User: How can a binder grip a site where an exposed strand edge runs among greasy and charged side chains? The target is probable prefoldin subunit 6 from Protostomia.

Target sequence: MGPELLQKKLEEEVEYYKKSQKDLSKTTNLRSQLDGQLNENKVVKEELDLINEENVVYKLIGPALIRQDLEEARQNVNKRVDYIQQEIKRHDNTMEKLEKDSESKRDSIGKLQQQMQQLMMKQMGK

Starting minibinder: MSRRRKLTPEERRRFQAEADRIAAEVTREALERGAPITRAELAEAFAGLPNGVAVIVEGYVPVKFDQ

A model of the two together, with the target as the first chain:
Amino acid sequence: MGPELLQKKLEEEVEYYKKSQKDLSKTTNLRSQLDGQLNENKVVKEELDLINEENVVYKLIGPALIRQDLEEARQNVNKRVDYIQQEIKRHDNTMEKLEKDSESKRDSIGKLQQQMQQLMMKQMGK
Amino acid sequence: MSRRRKLTPEERRRFQAEADRIAAEVTREALERGAPITRAELAEAFAGLPNGVAVIVEGYVPVKFDQ
């Protein structure tokens, strides 16, 4: 591989690595937000589990109090918790892939840098 | 008072009807004012009831208004 092609490949791998790191940071932030939402919804679930048929439940929508069926409210919160947990798992899988991609690109960059250094030393010694 | 009092079926119907009446009144008043219902207003409105009323606020943490 000539010096110009080697430099071009190094630049491409570095750019790929930078994008993977940026995507990893973005995905980590989204996962953190989902974790906060999960904790909030788990508190709601725990509070709804303490409510029984001796209570009356309303949902506040704007200025209006709307009668809410307790079992429906529980089911809605459970579905929301399940959805958030699935989203967290999806982001965890994406983070794992990006971490492996980043590690692979880091190794490739290191090898290309060593090849470039050896090639430059060879040309200077001539 | 660690446990809620168990109502007879007739008492429960009356409690639910009274709670619904109060909820409708608070809703009507908030609409006329054009202002949101506050936690203090909910606490005051439901204060006289024999059992607790729970309100699920948008954002999902229920607020209980116990006797």

Expert: It must cover nonpolar surface while replacing the hydrogen bonds that polar groups make with water. All structures and outcomes here are computed predictions, untested by experiment.

User: Would Glu58→Gly + Pro62→Ala be a step backward for this binder?

Expert: No, a predicted step forward, and this variant becomes the template. Position 62 trades target Val44, Glu47 and Leu48 for Ile51, while position 58 stays peripheral. The binder shifts, bringing its Val57 against target Val44 and Glu47. Neither mutation can be credited alone.

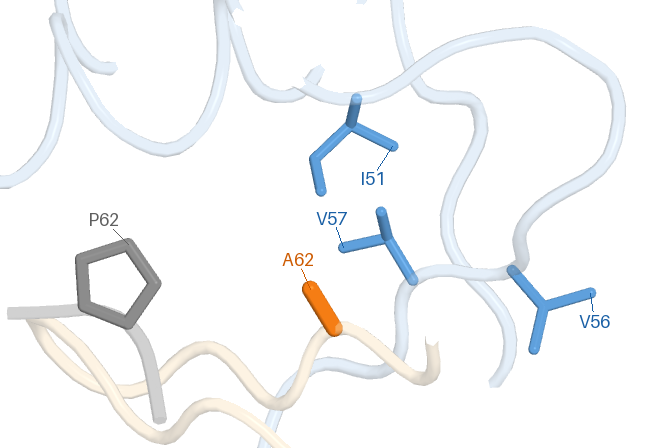
Pro62→Ala (old side chain gray, new orange) near target Ile51, Val56 and Val57 (blue), with the old binder overlaid on the new pose. Here and below, any dashes link polar atoms that lie close in one sampled model; the discussion ignores those that don't recur across predictions.

User: Can Leu42→Arg + Phe46→Val be regarded as beneficial?

Expert: No, it is predicted to be very detrimental. Both original residues cover target Leu65, and the phenylalanine also meets target Tyr58. The variant cannot be placed reliably, perhaps because that hydrophobic cover is disrupted.

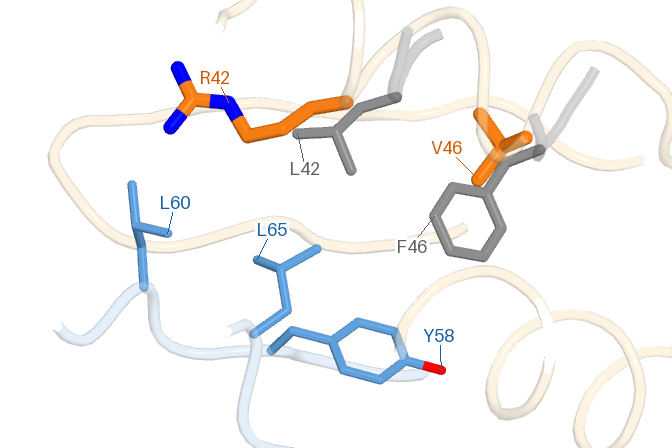
Leu42→Arg + Phe46→Val beside target Tyr58, Leu60 and Leu65.

User: Would Leu31→Phe + Tyr60→Ser give a stronger or weaker binder?

Expert: Much weaker, by prediction. Serine loses the tyrosine's packing against target Val57, Lys59 and Ala73, phenylalanine only grazes target Pro63, and the binder moves. Removing the ring at 60 plausibly uncovers nonpolar surface.

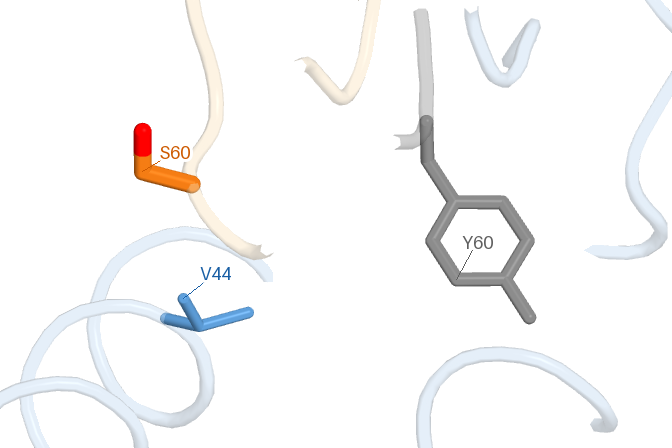
Tyr60→Ser near target Val44, with the old binder overlaid on the new pose.

User: Does Asp20→Phe + Val55→Met help or hurt?

Expert: It hurts predicted binding badly. Position 20 loses a salt bridge to target Arg67 and a side-chain hydrogen bond to target Tyr58. Methionine's new packing against target Glu47 apparently cannot compensate.

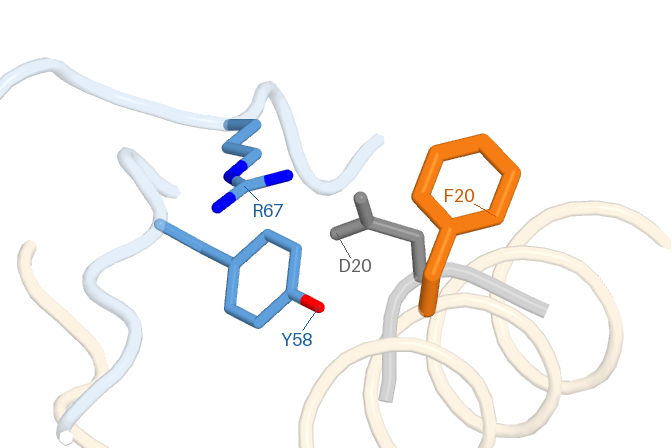
Asp20→Phe beside target Tyr58 and Arg67.

User: Would Gly59→Ala + Val63→Leu be a step backward?

Expert: Yes, modelled binding worsens sharply. Both positions keep their backbone pairing, but leucine loses packing against target Val56, and binder Phe65 loses it against target Glu54 and Asn55. Pairing alone seems insufficient without side-chain fit.

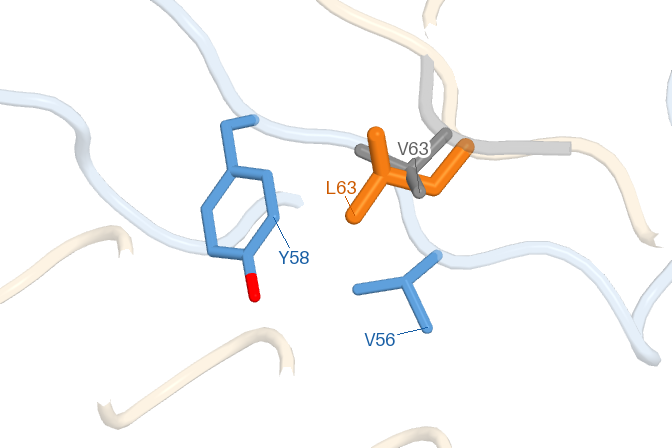
Val63→Leu beside target Val56 and Tyr58.

User: Is Ala19→Leu + Thr27→Tyr beneficial for engaging the target?

Expert: No, the computed effect is strongly detrimental. Leucine gains packing against target Val56 and Tyr58, and tyrosine reaches target Pro63, but threonine's hydrogen bond to the target Leu65 backbone disappears. Binder Leu31 and Ile37 leave target Pro63, suggesting crowding.

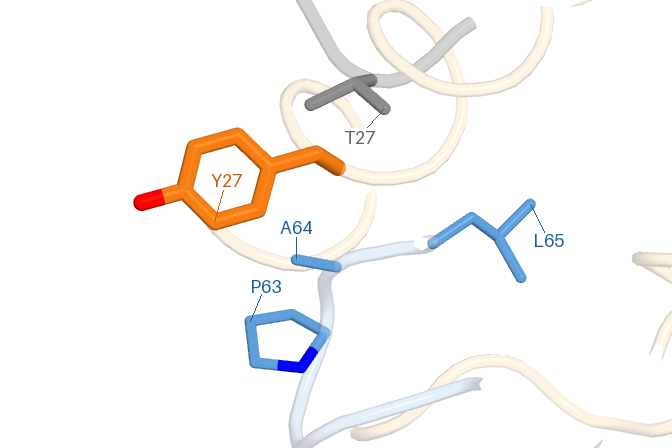
Thr27→Tyr beside target Pro63, Ala64 and Leu65.

User: With Phe46→Ile + Gly58→Gln, would you call the binder stronger or weaker?

Expert: Far weaker in the prediction. Glutamine reaches target Glu40 and Val44, but isoleucine loses the ring's contacts with target Tyr58 and Leu65, probably because it is too short.

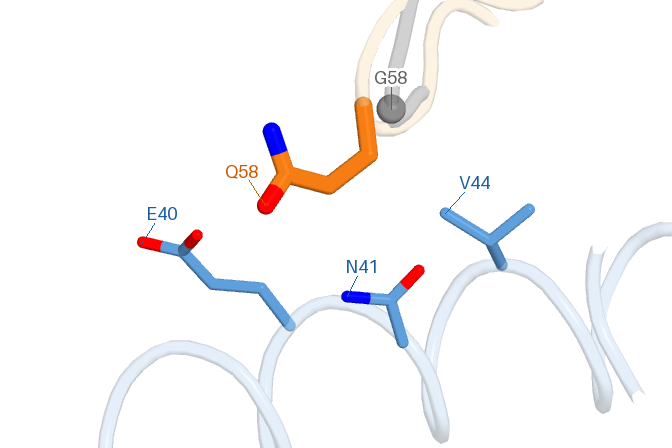
Gly58→Gln near target Glu40, Asn41 and Val44.

User: Does Asp20→Phe + Lys64→Ser help or hurt?

Expert: It is predicted to hurt greatly, and no dependable binding arrangement emerges. In the template, the aspartate bonds to target Tyr58 and Arg67, while the lysine lies against target Ile51 and Asn55. This second setback involving binder Asp20 suggests its carboxylate matters.

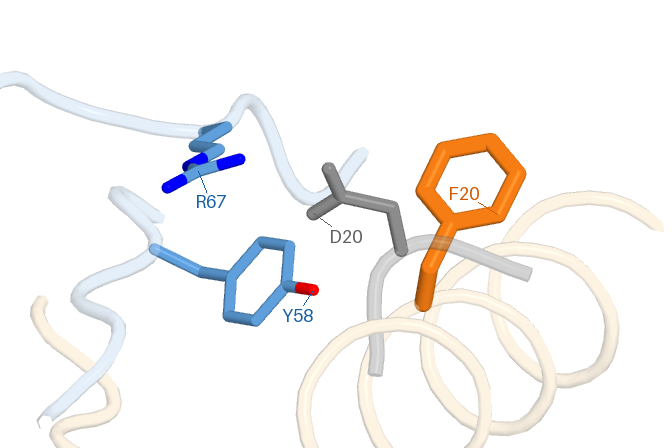
Asp20→Phe with target Tyr58 and Arg67.

User: Would Arg4→Tyr + Leu31→Gln + Phe65→Met set the binder back?

Expert: Yes, expected binding worsens. Position 4 has no lasting contact either way, and 31 still meets target Pro63. Methionine keeps a backbone hydrogen bond but loses the ring's packing across target Glu54, Asn55 and Val56, the likeliest cost.

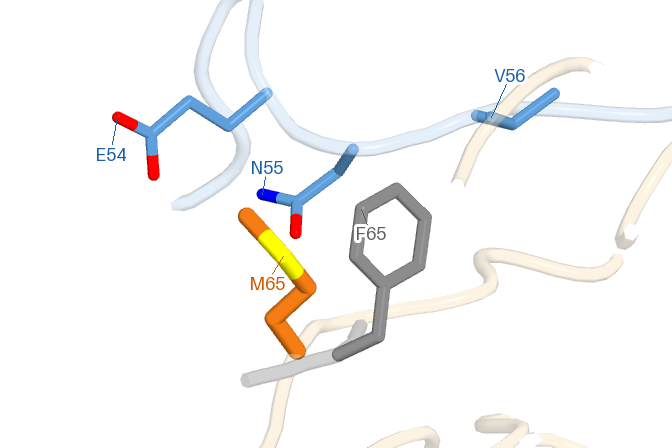
Phe65→Met beside target Glu54, Asn55 and Val56.

User: Can Leu31→Ala + Val63→Trp be considered beneficial?

Expert: No, it is modelled as highly detrimental, with the binder's placement uncertain. The original leucine touches target Pro63, and the valine nestles against target Val56 and Tyr58, where tryptophan may be too bulky.

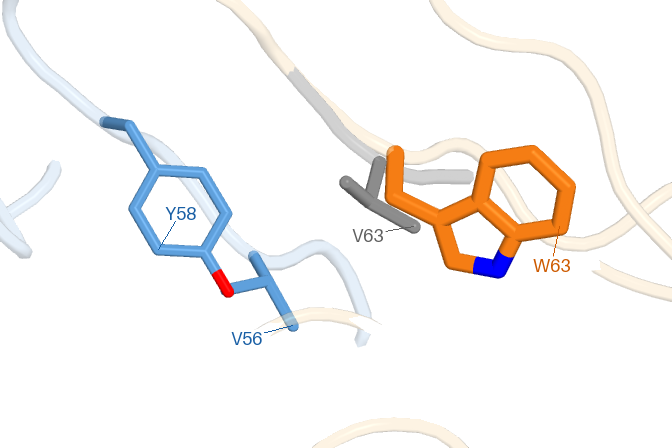
Val63→Trp with target Val56 and Tyr58.

User: Would Ile37→Val + Val61→Pro make binding stronger or weaker?

Expert: Weaker, as computed, with a shifted pose. Position 37 lets go of target Pro63, and 61 loses packing against target Leu65 and pairing with target Tyr58. Proline lacks an amide hydrogen, which probably disrupts the strand pairing.

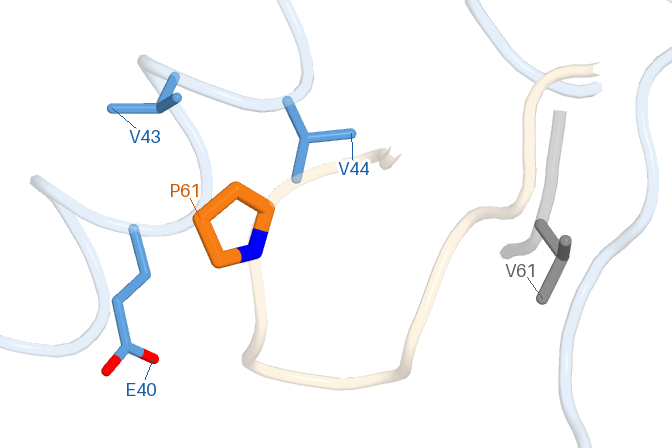
Val61→Pro near target Glu40, Val43 and Val44, with the old binder overlaid on the new pose.

User: Does Arg4→Met + Arg12→Glu + Lys64→Asp help or hurt?

Expert: It hurts predicted binding. Position 4 stays disengaged, while 12 still touches target Glu54, now pairing like charges. Position 64 loses target Ile51 but hydrogen-bonds to target Asn55. This acidic region may repel the added carboxylates.

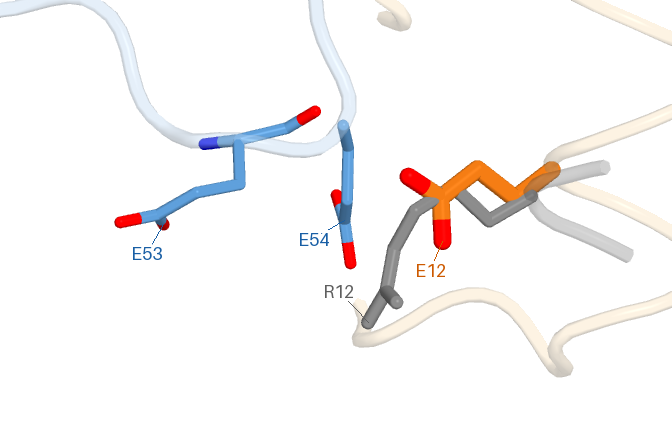
Arg12→Glu beside target Glu53 and Glu54.

User: Would Val55→Ser + Val61→Gly be a step backward?

Expert: Yes, computed binding worsens. Serine gains a hydrogen bond to target Glu47. Glycine still pairs with target Tyr58 but has no side chain to cover target Leu65, and may loosen the strand.

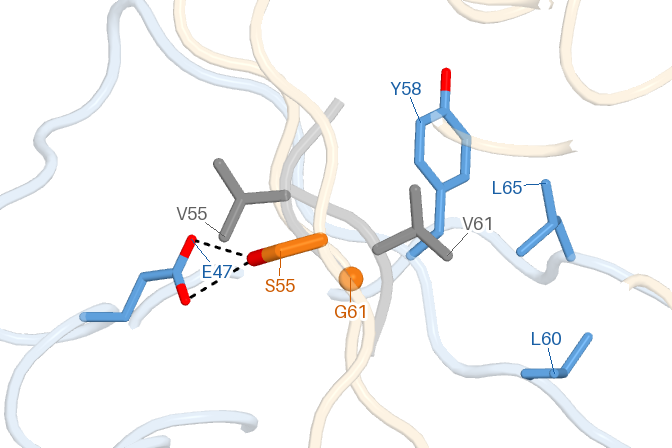
Val55→Ser + Val61→Gly near target Glu47, Tyr58, Leu60 and Leu65.

User: Can Leu31→Arg + Tyr60→Trp be regarded as beneficial?

Expert: Yes, it is predicted to be beneficial, and this variant becomes the template. Arginine retains contact with target Pro63. Tryptophan keeps target Val57, Lys59 and Ala73 and adds Val44, Gln68 and Val77. Its broader ring may explain the gain, though it is not tested alone.

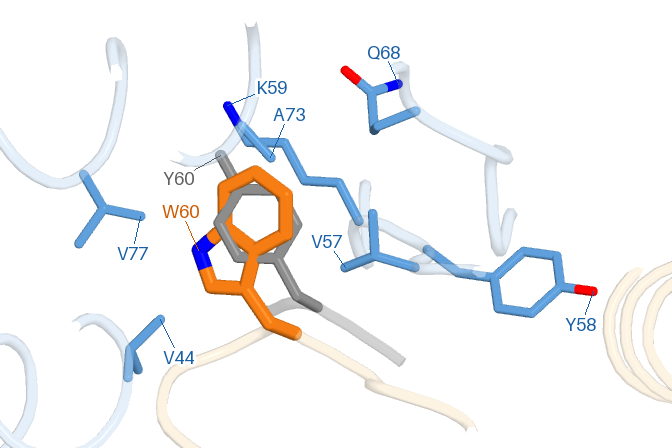
Tyr60→Trp among target Val44, Val57, Lys59, Gln68, Ala73 and Val77.

User: Would Gln16→His + Ala23→Tyr + Gly59→Arg leave the binder stronger or weaker?

Expert: Much weaker, by prediction, with no trustworthy pose. In the template, glutamine hydrogen-bonds to target Arg67 and the Glu53 and Glu54 backbone, alanine sits against target Tyr58 and Leu65, and glycine pairs with target Leu60. Lost bonds or crowding could be responsible.

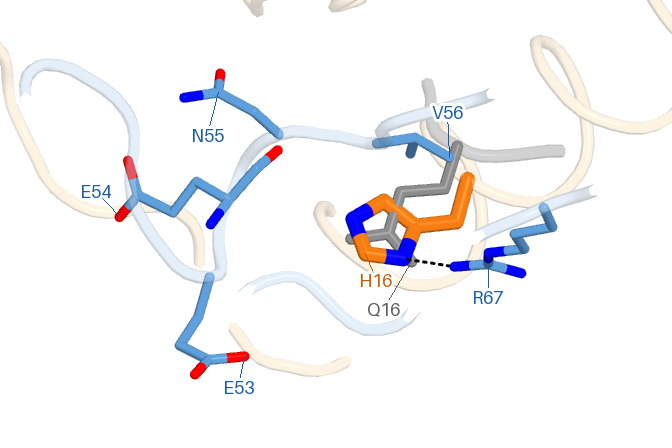
Gln16→His with target Glu53, Glu54, Val56 and Arg67.

User: Does Gly59→Asn + Asp66→Ile help or hurt?

Expert: Neither; predicted binding is comparable, so the template stays. Asparagine preserves the backbone pairing with target Leu60, and position 66 makes no persistent contact before or after.

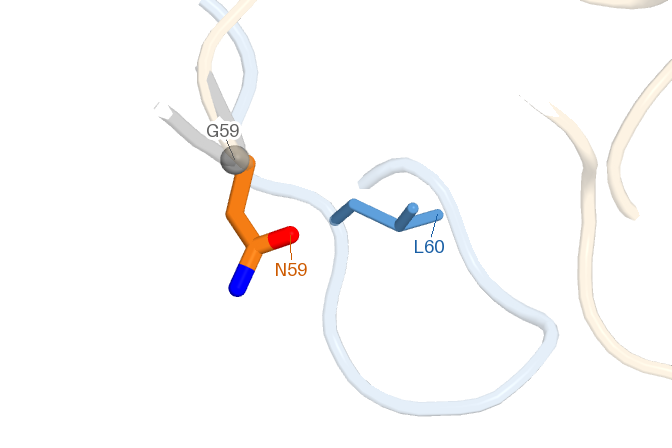
Gly59→Asn beside target Leu60.

User: Would Ala19→Val + Asp20→Leu be a step backward?

Expert: Yes, modelled binding worsens greatly. Valine adds contact with target Val56, but leucine merely rests against target Tyr58, giving up the hydrogen bonds there and the salt bridge to target Arg67. Binder Phe46 also loses its packing. Hydrophobic contact seems a poor substitute for those polar links.

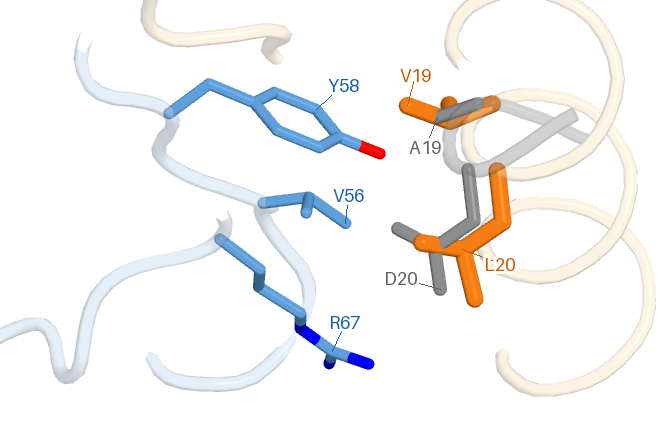
Ala19→Val + Asp20→Leu beside target Val56, Tyr58 and Arg67.

User: Is Val57→Ile + Gly59→Asn + Ala62→Ile beneficial for engaging the target?

Expert: Yes, the computed effect is beneficial, and this variant becomes the template. Position 57 keeps target Val43 and Val44 and adds Glu47. Position 62, previously in faint contact, now meets target Glu47, Leu48 and Ile51. Asparagine pairs with and leans on target Leu60. Since it appeared earlier in a neutral variant, the isoleucines' fuller coverage of the target helix is the likelier cause.

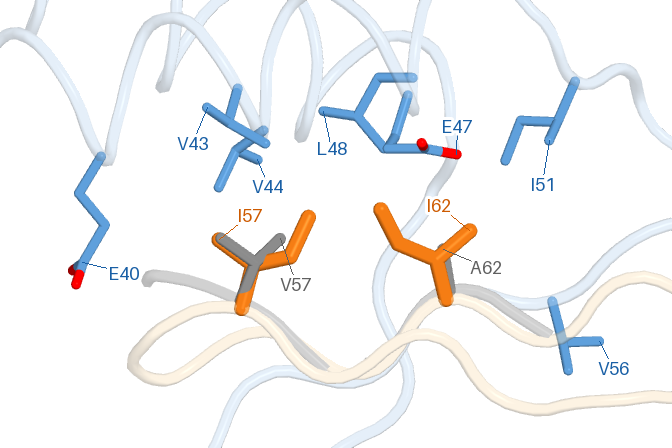
Val57→Ile + Ala62→Ile near target Val43, Val44, Glu47, Leu48 and Ile51.

User: Which design is best overall?

Expert: That last variant, predicted to bind far better than the start. It carries Leu31→Arg + Val57→Ile + Glu58→Gly + Gly59→Asn + Tyr60→Trp + Pro62→Ile.

Final sequence: MSRRRKLTPEERRRFQAEADRIAAEVTREARERGAPITRAELAEAFAGLPNGVAVIIGNWVIVKFDQ

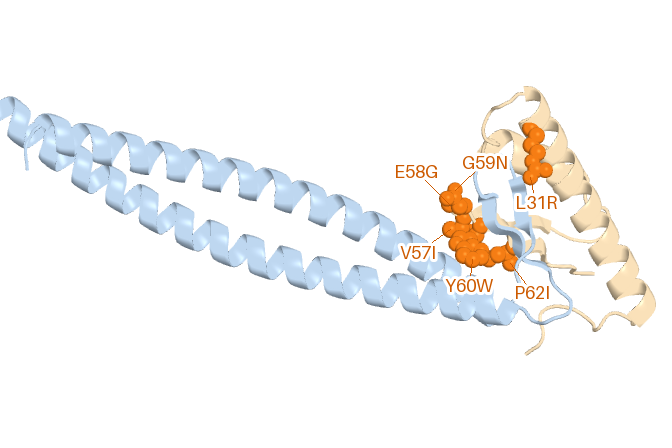
The final complex, with the target pale blue, the binder pale orange and the changed side chains as orange spheres.

User: What does this target want from a binder?

Expert: The predictions favor a strand edge whose positions 59, 61 and 63 pair with target Leu60, Tyr58 and Val56. Around it, they favor binder valines at 61 and 63, isoleucines at 57 and 62 against the target helix, tryptophan at 60, and phenylalanines at 46 and 65. On the binder's first helix, they favor small residues at 19 and 23, hydrogen-bonding Gln16 and Thr27, and Asp20 facing target Arg67.

Because mutations come in groups, these individual preferences are inferences. The predictions argue against a hydrophobic residue at binder position 20, proline or glycine at 61, extra bulk at 63, removal of the interface's aromatic rings, and acidic residues near target Glu47 and Glu54.